# Nineteen Ångström-Scale Lessons? Reading a Binder for a Tail Assembly ChaperoneThat title gives away the trial count, so please discard it. The document starts here.

# Substitutions at the Face of a Tail Assembly Chaperone Binder

The target is a tail assembly chaperone, possibly one domain of it.

Target sequence: MAQKKTLDLLKESFDLSKRRKFDVKDDNGNVVVSLYFKAITRADRARATQRAGSDDPLIVSTHMLCQLAEKEDGTKAFHPADFANLQNELPENVLNEIELFLFGVNQNANIDNAKES

Starting binder: SLEAEARFIMRAVIEFAREHNVSLKDKFMLRRIGHRFGRELLRALNGGRIDEDRSRRLNAEIDALVEEITQ

Nothing here was measured in a lab: the structures are computed, and each effect is called from how a structure prediction model rates the interface.

## H20N

The template, meaning the best design so far, is at first the starting binder. Its His20 sits near the end of helix 1 and packs against Val105 and Ala109 of the target. This mutant replaces it with asparagine, a smaller polar residue.

The likely effect of H20N is that binding gets weaker, so the template stays as it was. Asn20 still reaches the target's Val105 but loses Ala109. The smaller side chain probably covers less of this patch.

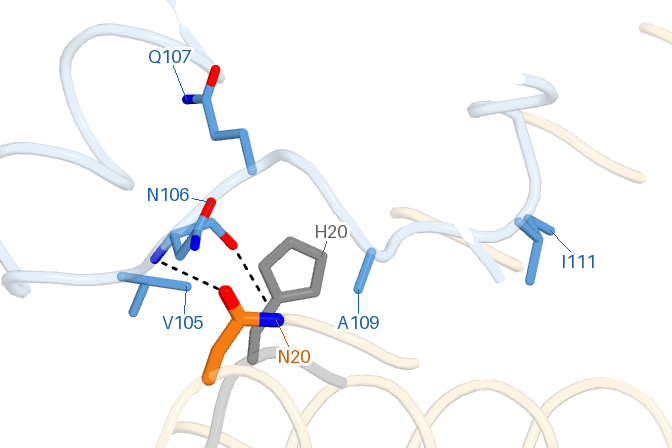
H20N close-up, with the old side chain in gray, the new one in orange and target residues, including Val105 and Ala109, in blue. Throughout, dashed lines are the polar contacts of just the one model drawn; some don't hold up in repeat predictions, and the text doesn't count them.

## R32Y

Arg32 lies in the middle of helix 2. It packs on the target's Pro57, Leu58 and Phe103, hydrogen-bonds to Ser61 and Asn96, and forms a salt bridge with Glu99. The substitution trades this long, charged chain for an aromatic ring.

Carrying R32Y, the binder is predicted to be improved in binding relative to the template, and Tyr32 is carried forward. The ring packs on Pro57, Leu58, Ser61, Leu100 and Phe103, and keeps a hydrogen bond to Glu99. Elsewhere, the binder's Arg31 loses its salt bridge with target Asp55. An aromatic side chain probably suits this largely apolar patch better than a charged one.

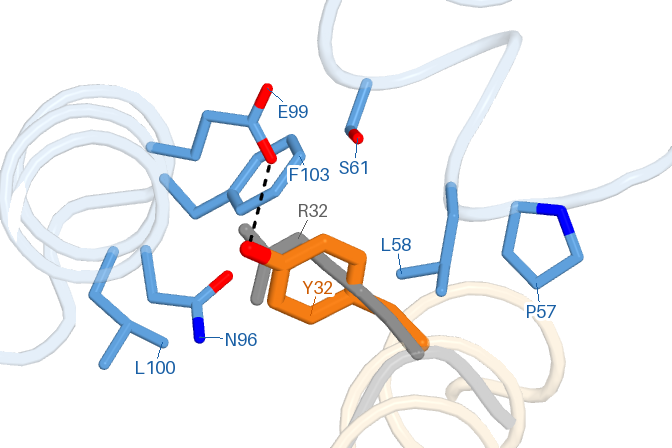
R32Y close-up, with the target's Pro57, Leu58, Glu99, Leu100 and Phe103 among the residues drawn.

## F16I/Y32F

Phe16, on helix 1, packs against the target's Val105. Tyr32 has the contacts just described. This mutant makes the first residue a smaller, non-aromatic one and strips the hydroxyl from the second.

F16I/Y32F probably impairs binding, and the template is kept. Ile16 hardly meets Val105. Phe32 holds all of the tyrosine's packing and adds Glu99, but its hydrogen bond is gone; the binder's Arg39 also gains packing on Glu92. Loss of the larger ring at position 16 may matter, though the pair cannot be separated here.

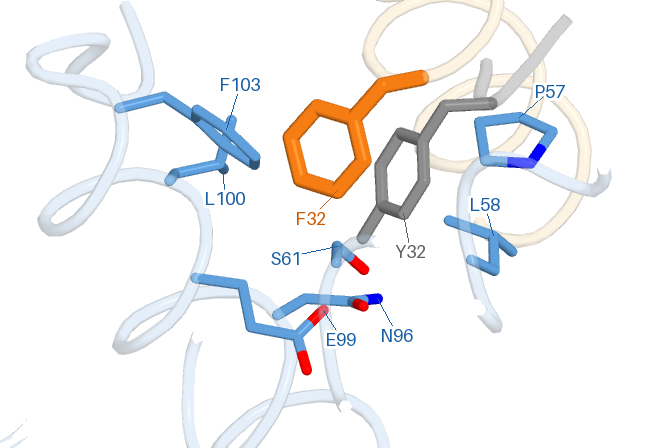
Y32F close-up, with target residues including Pro57, Leu58, Glu99, Leu100 and Phe103.

## R36M/E40Q

Both residues are on helix 2. In the current template, Arg36 packs on the target's Asn96 and Leu100, while Glu40 makes only slight contact with Asn96. The substitutions remove one positive and one negative charge.

The likely effect of R36M/E40Q is that binding gets stronger. Both edits join Tyr32 in the template. Met36 packs on the same two residues as the arginine did. Gln40 packs on Asn110 and hydrogen-bonds to the backbone of Ala109 and Ile111. Around them, the binder's Phe8 gains Ile111, Phe16 gains Ala109, and Tyr32 gains a hydrogen bond to Asn96. The new polar contacts of Gln40 are a plausible source of the gain, but the two edits' shares are unknown.

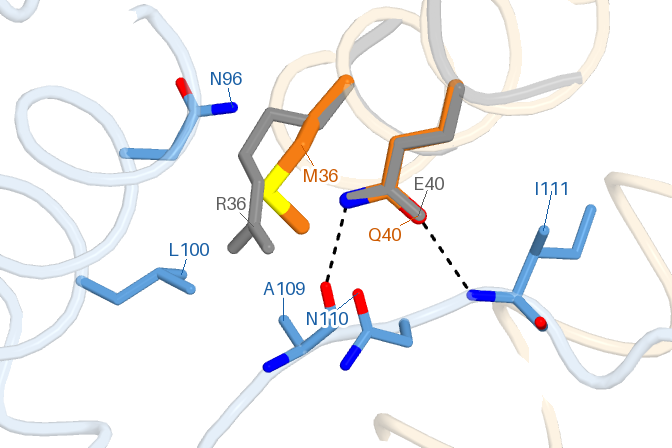
R36M/E40Q close-up, with the old binder laid onto the new pose and the target's Asn96, Leu100, Ala109, Asn110 and Ile111 drawn.

## F16E/R31K

Phe16 now packs on the target's Val105 and Ala109. Arg31, on helix 2, packs on Pro57 and hydrogen-bonds to the backbone of Asp55. This mutant puts a negative charge at position 16 and a different positive side chain at 31.

Carrying F16E/R31K, the binder is predicted to be impaired in binding relative to the template, which stands. Glu16 touches Ala109 but not Val105, and Lys31 keeps Pro57 but not the bond to Asp55. A charged side chain is probably a poor partner for valine and alanine, though either edit could contribute to the loss.

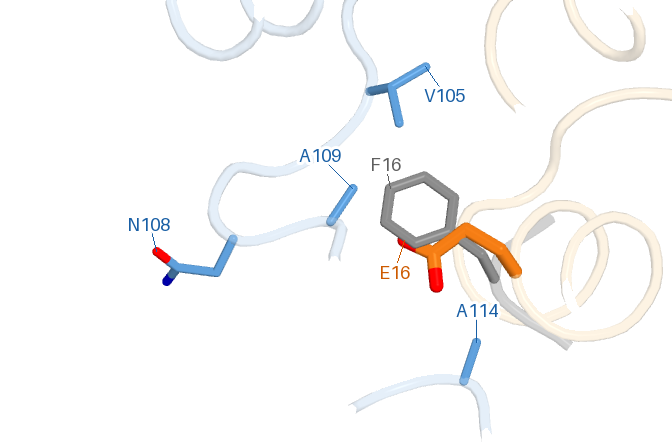
F16E close-up, with the target's Val105 and Ala109 among the residues drawn.

## F28Y/R31Y

Phe28 opens helix 2 and packs on the target's Arg45, Pro57, Val60 and Phe103. Arg31 has the Pro57 and Asp55 contacts described above. Both positions become tyrosine.

F28Y/R31Y probably impairs binding, so neither edit is kept. Tyr28 retains every packing contact and even adds hydrogen bonds to the backbone of Pro57 and Ser61. Tyr31 still packs on Pro57 but loses its bond to Asp55. That lost polar contact may outweigh the new ones, but the contacts don't settle which edit is costly.

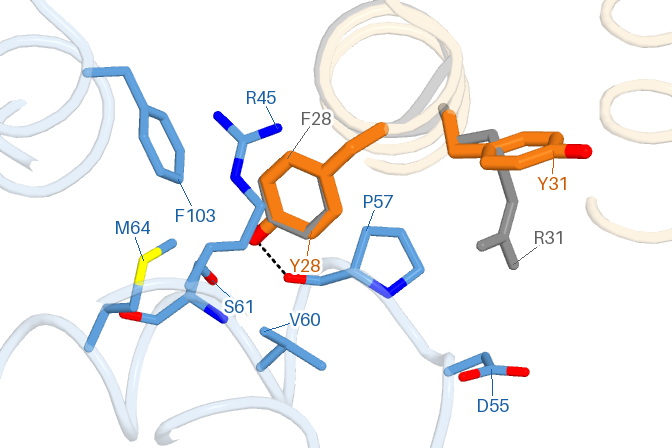
F28Y/R31Y close-up, with target residues including Arg45, Asp55, Pro57, Val60 and Phe103.

## F8Y/H20N

Phe8, on helix 1, packs on the target's Ile111. His20 packs on Val105 in this template. The mutant adds a hydroxyl to the first ring and shortens the second side chain.

The likely effect of F8Y/H20N is that binding gets neither stronger nor weaker, and the template is unchanged. Tyr8 still packs on Ile111, while Asn20 holds Val105 and adds Gln107. With the contacts this well preserved, a level result is unsurprising.

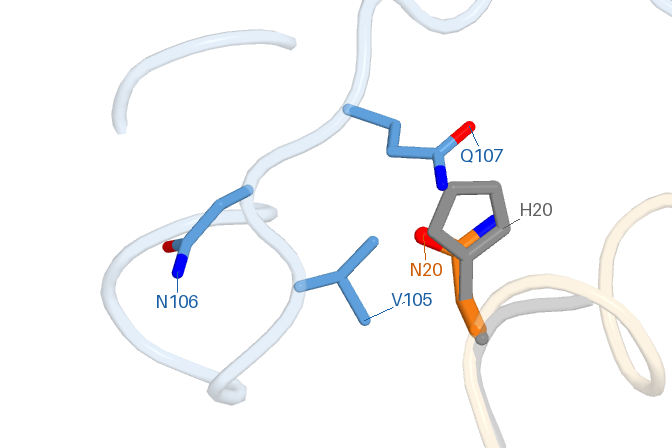
H20N close-up in the F8Y/H20N mutant, with the target's Val105, Asn106 and Gln107.

## H20R/Y32F

His20 touches the target's Val105. Tyr32 packs on Pro57, Leu58, Ser61, Glu99, Leu100 and Phe103, with hydrogen bonds to Asn96 and Glu99. One substitution brings in a long, charged chain; the other removes a hydroxyl.

Carrying H20R/Y32F, the binder is predicted to be unchanged in binding relative to the template, which remains in place. Arg20 keeps Val105. Phe32 keeps all the packing but neither hydrogen bond. The binder's Val22 gains Val105, while Phe8 loses Ile111. At position 32, the aromatic ring may count for more than the hydroxyl, although a compensating effect from H20R can't be excluded.

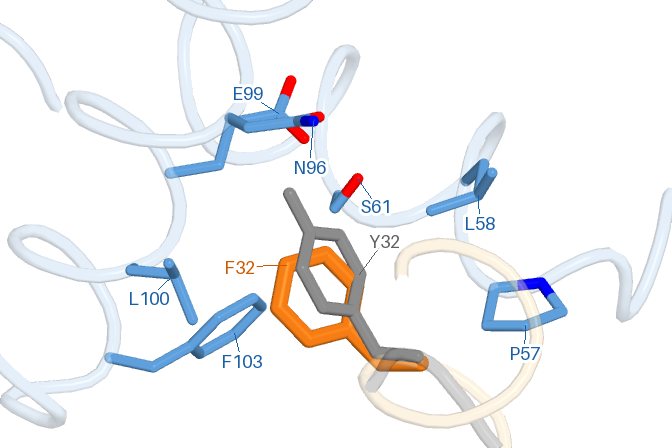
Y32F close-up in the H20R/Y32F mutant, with target residues including Pro57, Leu58, Asn96, Glu99 and Phe103.

## F8Y

Here the helix 1 substitution stands alone: Phe8, which packs on the target's Ile111, becomes tyrosine.

F8Y probably makes no difference to binding, and Phe8 stays in the template. Tyr8 has no lasting contact with the target, so the link to Ile111 appears to contribute little by itself.

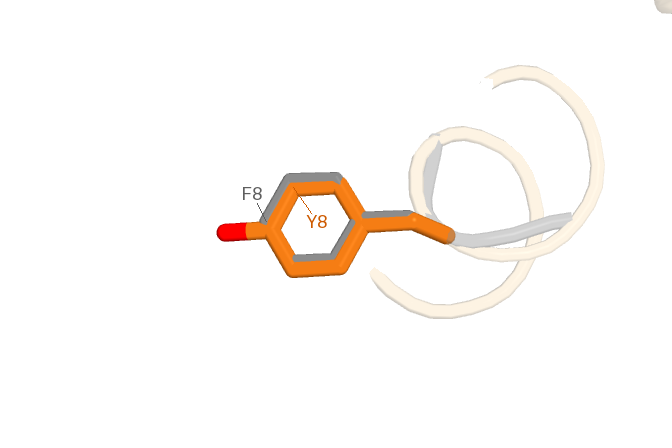
F8Y close-up, with the old binder laid onto the new pose and no target residue close enough to be drawn.

## M29F/M36L

Both methionines are on helix 2. Met29 packs on the target's Phe103, and Met36 on Asn96 and Leu100. One becomes aromatic, the other branched and slightly shorter.

The likely effect of M29F/M36L is that binding gets much weaker, and both methionines stay. Phe29 keeps Phe103 and gains Val105, but Leu36 keeps only Asn96. Tyr32 of the binder loses its hydrogen bond to Asn96 and its packing on Glu99. The shorter leucine may reach less far, yet these modest changes don't fully explain so large a drop.

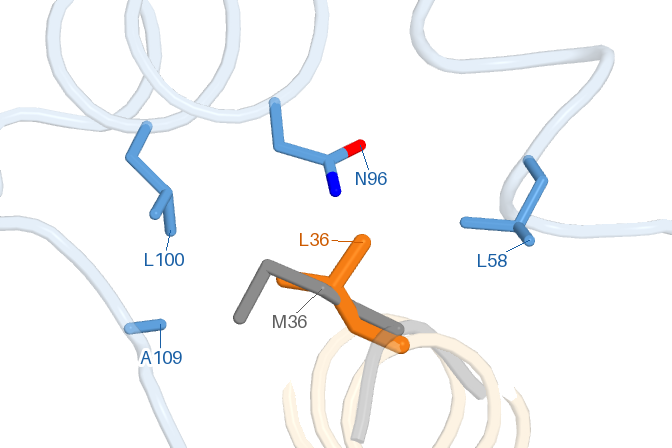
M36L close-up, with the target's Leu58, Asn96, Leu100 and Ala109.

## F8L/R31G

Phe8 packs on the target's Ile111; Arg31 packs on Pro57 and hydrogen-bonds to the backbone of Asp55. The mutant swaps a ring for a smaller apolar chain and removes the arginine side chain altogether.

Carrying F8L/R31G, the binder is predicted to be impaired in binding relative to the template, which is retained. Leu8 finds no lasting contact, and Gly31 only grazes Pro57. The binder's Phe28 gains Ser61. Glycine has no side chain with which to replace arginine's contacts, a likely part of the loss, but F8L isn't tested apart from it.

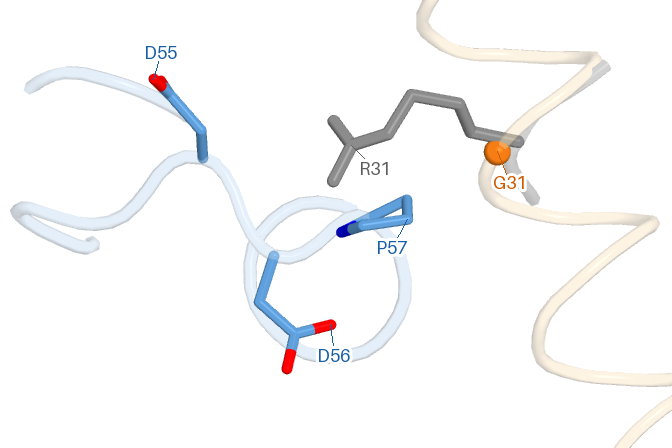
R31G close-up, with the target's Asp55, Asp56 and Pro57.

## V22Y/F28K

Val22 sits in the loop between the helices and has little contact with the target's Val105. Phe28 packs on Arg45, Pro57, Val60 and Phe103. The mutant enlarges the first and replaces the second with a positively charged chain.

V22Y/F28K probably impairs binding severely, and the template stands. Neither new residue is placed reliably by the prediction, so there are no new contacts to interpret. A lysine is likely to be unwelcome among apolar residues and beside the target's positive Arg45, though V22Y may share the blame.

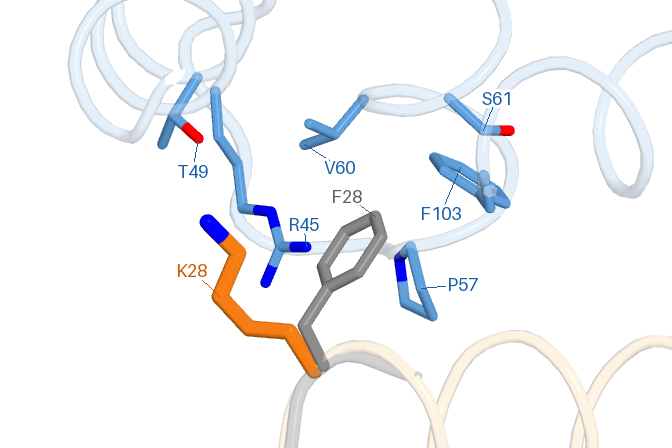
F28K close-up, laid onto the earlier design's pose, with target residues including Arg45, Pro57, Val60 and Phe103.

## R39D/Q40S

These neighbors sit on helix 2. Arg39 packs on and forms a salt bridge with the target's Glu92. Gln40 packs on Asn110 and hydrogen-bonds to the backbone of Ala109 and Ile111. One substitution reverses a charge; the other shortens a polar chain.

The likely effect of R39D/Q40S is that binding gets weaker, and neither is adopted. Asp39 lies near Glu92, negative against negative, and Ser40 only brushes Glu92. Phe8 loses Ile111, Phe16 exchanges Ala109 for Leu100, and Tyr32 loses its bond to Asn96. Charge repulsion is a likely contributor, alongside whatever Q40S costs.

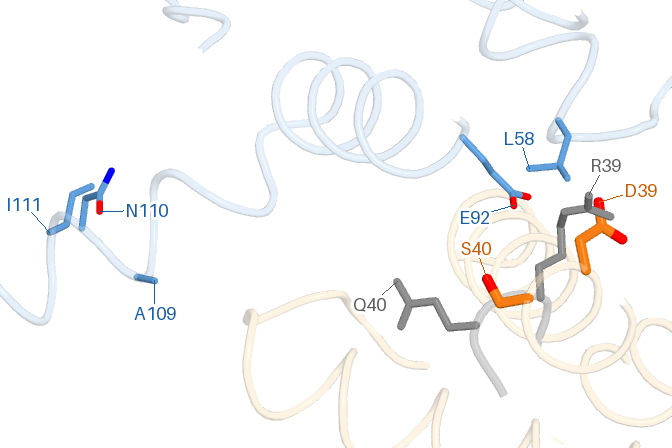
R39D/Q40S close-up, with the target's Leu58, Glu92, Ala109, Asn110 and Ile111.

## M36K/R39Q

Met36 packs on the target's Asn96 and Leu100, and Arg39 pairs with Glu92. This mutant adds a positive charge at 36 and removes one at 39.

Carrying M36K/R39Q, the binder is predicted to be severely impaired in binding relative to the template, which carries on unaltered. Lys36 packs on Leu58 and Asn96, with a hydrogen bond to the latter, but loses Leu100. Gln39 has only a faint contact with Leu58. The binder's Phe28 gains Ser61, while Tyr32 loses its Asn96 bond and Glu99 packing. Neutral glutamine can't replace the salt bridge to Glu92, which probably accounts for some of the loss.

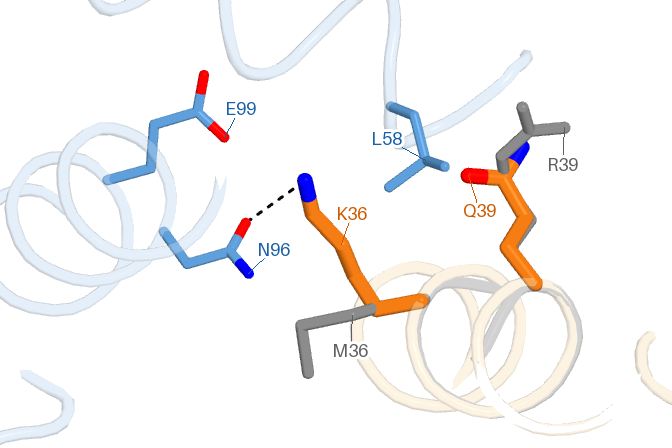
M36K/R39Q close-up, with the old binder laid onto the new pose and the target's Leu58, Asn96 and Glu99 drawn.

## M29F/F37K

Met29 packs on the target's Phe103. Phe37, farther along helix 2, packs on Asn110 and Ile111. The first becomes aromatic; the second gives up its ring for a charged chain.

M29F/F37K probably impairs binding, so the template keeps both original residues. Phe29 holds Phe103 and adds Arg45, but Lys37 has no lasting contact. Phe8 also loses Ile111, as does one of Gln40's backbone hydrogen bonds. Swapping an apolar ring for a charge at 37 is the likelier problem, though M29F isn't cleared.

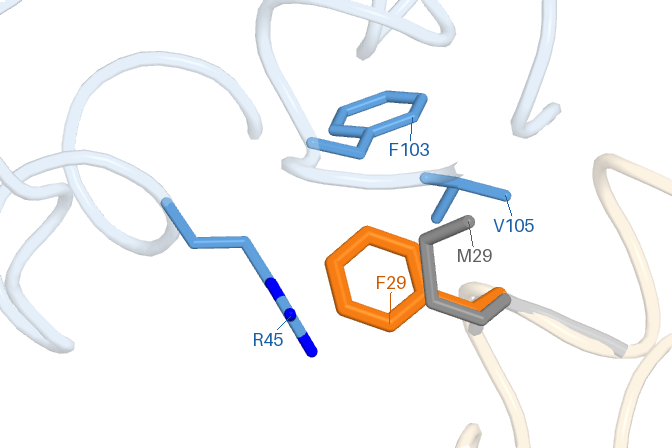
M29F close-up in the M29F/F37K mutant, with the target's Arg45, Phe103 and Val105.

## H20N, on the current template

His20 becomes asparagine once more, now alongside Tyr32, Met36 and Gln40. In this setting the histidine packs only on the target's Val105.

The likely effect of H20N here is that binding gets neither stronger nor weaker, and His20 is retained. Asn20 keeps Val105 and gains Gln107. In the starting binder the same substitution gave up Ala109; here there is no such contact to lose, which may be why the prediction differs.

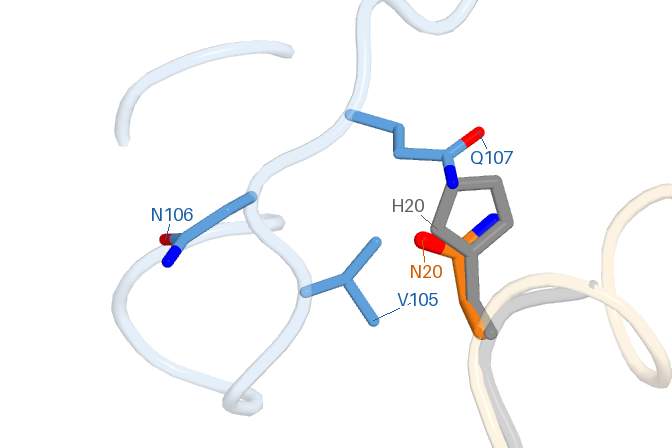
H20N close-up on the current template, with the target's Val105, Asn106 and Gln107.

## H35E/Q40A

His35, on helix 2, packs on the target's Pro57 and Leu58. Gln40 has its Asn110 packing and backbone hydrogen bonds to Ala109 and Ile111. The mutant introduces a negative charge at 35 and cuts 40 back to a small apolar stub.

Carrying H35E/Q40A, the binder is predicted to be impaired in binding relative to the template, which holds. Glu35 keeps its packing but sits near Asp56, another negative charge. Ala40 has no lasting contact, and Phe37 and Phe8 both lose theirs. Alanine can't make the glutamine's side-chain hydrogen bonds, so both edits plausibly cost something.

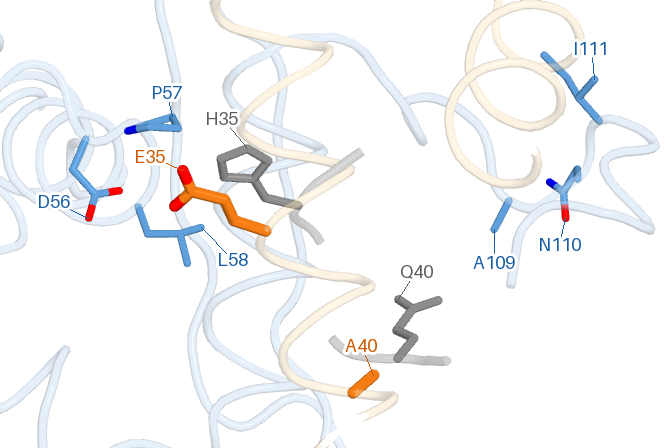
H35E/Q40A close-up, with the target's Asp56, Pro57, Leu58, Ala109, Asn110 and Ile111.

## F8Y/F37D

Phe8 packs on the target's Ile111, and Phe37 on Asn110 and Ile111. One gains a hydroxyl; the other becomes a short, negatively charged residue.

F8Y/F37D probably impairs binding, and the template is kept. Neither new side chain has a lasting contact. Phe16 loses Ala109, and Gln40 loses its bond to Ile111. Because F8Y alone is predicted to be neutral, the loss points to F37D, where a charged residue replaces an apolar ring.

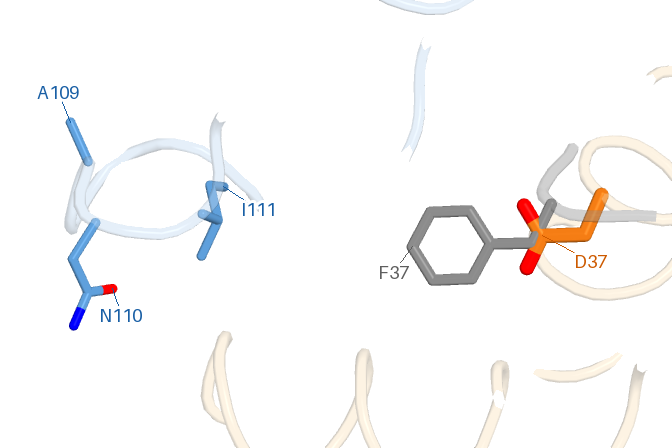
F37D close-up, with the target's Ala109, Asn110 and Ile111.

## M36R/F37L

Met36 packs on the target's Asn96 and Leu100, and its neighbor Phe37 on Asn110 and Ile111. This mutant returns arginine to position 36 and replaces the ring at 37 with a smaller apolar chain.

The likely effect of M36R/F37L is that binding gets weaker, and neither edit is taken up. Arg36 keeps Asn96 alone, and Leu37 has no lasting contact. Phe8 loses Ile111, Phe16 loses Ala109, and Gln40 loses its bond to Ile111. Leucine is probably too small to stand in for the ring, but the arginine may contribute too.

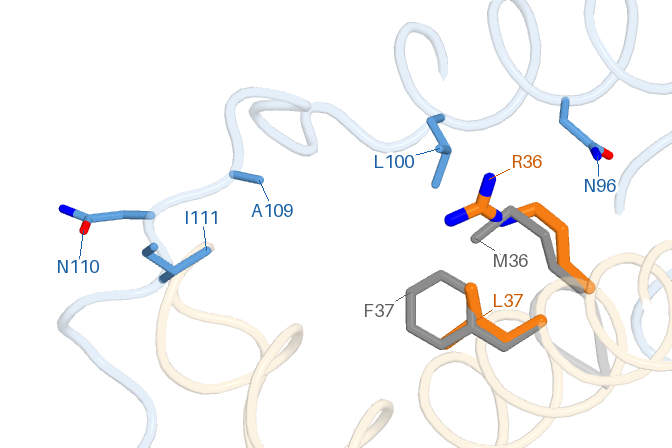
M36R/F37L close-up, with the target's Asn96, Leu100, Ala109, Asn110 and Ile111.

## The overall best

The best design is the starting binder with R32Y, R36M and E40Q. It is predicted to bind much more strongly than the start.

Final binder: SLEAEARFIMRAVIEFAREHNVSLKDKFMLRYIGHMFGRQLLRALNGGRIDEDRSRRLNAEIDALVEEITQ

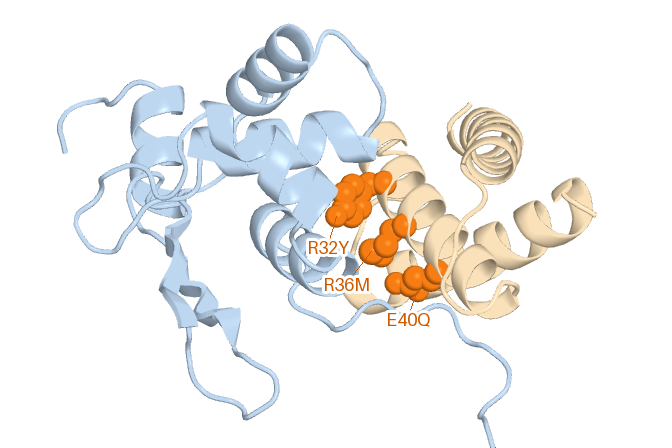
The whole final complex, with the target in pale blue, the binder in pale orange and the side chains that differ from the start as orange spheres.

## What this target wants from a binder

The predictions favor a second helix that presents aromatic and apolar side chains at its center, with well-placed polar ones around them. Position 32 wants an aromatic ring against the target's Pro57, Leu58, Leu100 and Phe103. Tyrosine is predicted to beat arginine there, and phenylalanine may serve as well, since its one weaker showing came together with F16I.

Phe28 is best left apolar: lysine came with a severe predicted loss, and even tyrosine came with a weaker result, though both had partners. Phe37 needs its ring, as lysine, aspartate and leucine all lose the target's Asn110 and Ile111; the case against aspartate is the clearest. Methionine is the favored choice at 36, where leucine, lysine and arginine all accompany losses, and at 29, where phenylalanine does so twice. None of those was tested alone.

Polar residues earn their place when they have a specific partner. Arg31 reaches the backbone of Asp55, a bond that lysine, tyrosine and glycine all lose. Arg39 pairs with Glu92, and Gln40 reaches the backbone of Ala109 and Ile111. Every replacement at these positions belongs to a weaker mutant, again always in company. Asp26 and Arg43 form modelled salt bridges with Arg45 and Glu92, but were never varied.

Helix 1 is more forgiving in places. Phe16 seems worth keeping as a large apolar residue near Val105, whereas Phe8 tolerates tyrosine, and His20 tolerates asparagine in the improved design.

The things to avoid are negative charges facing the target's Asp56 or Glu92, positive charges near Arg45, and small or charged residues where a ring fills an apolar patch.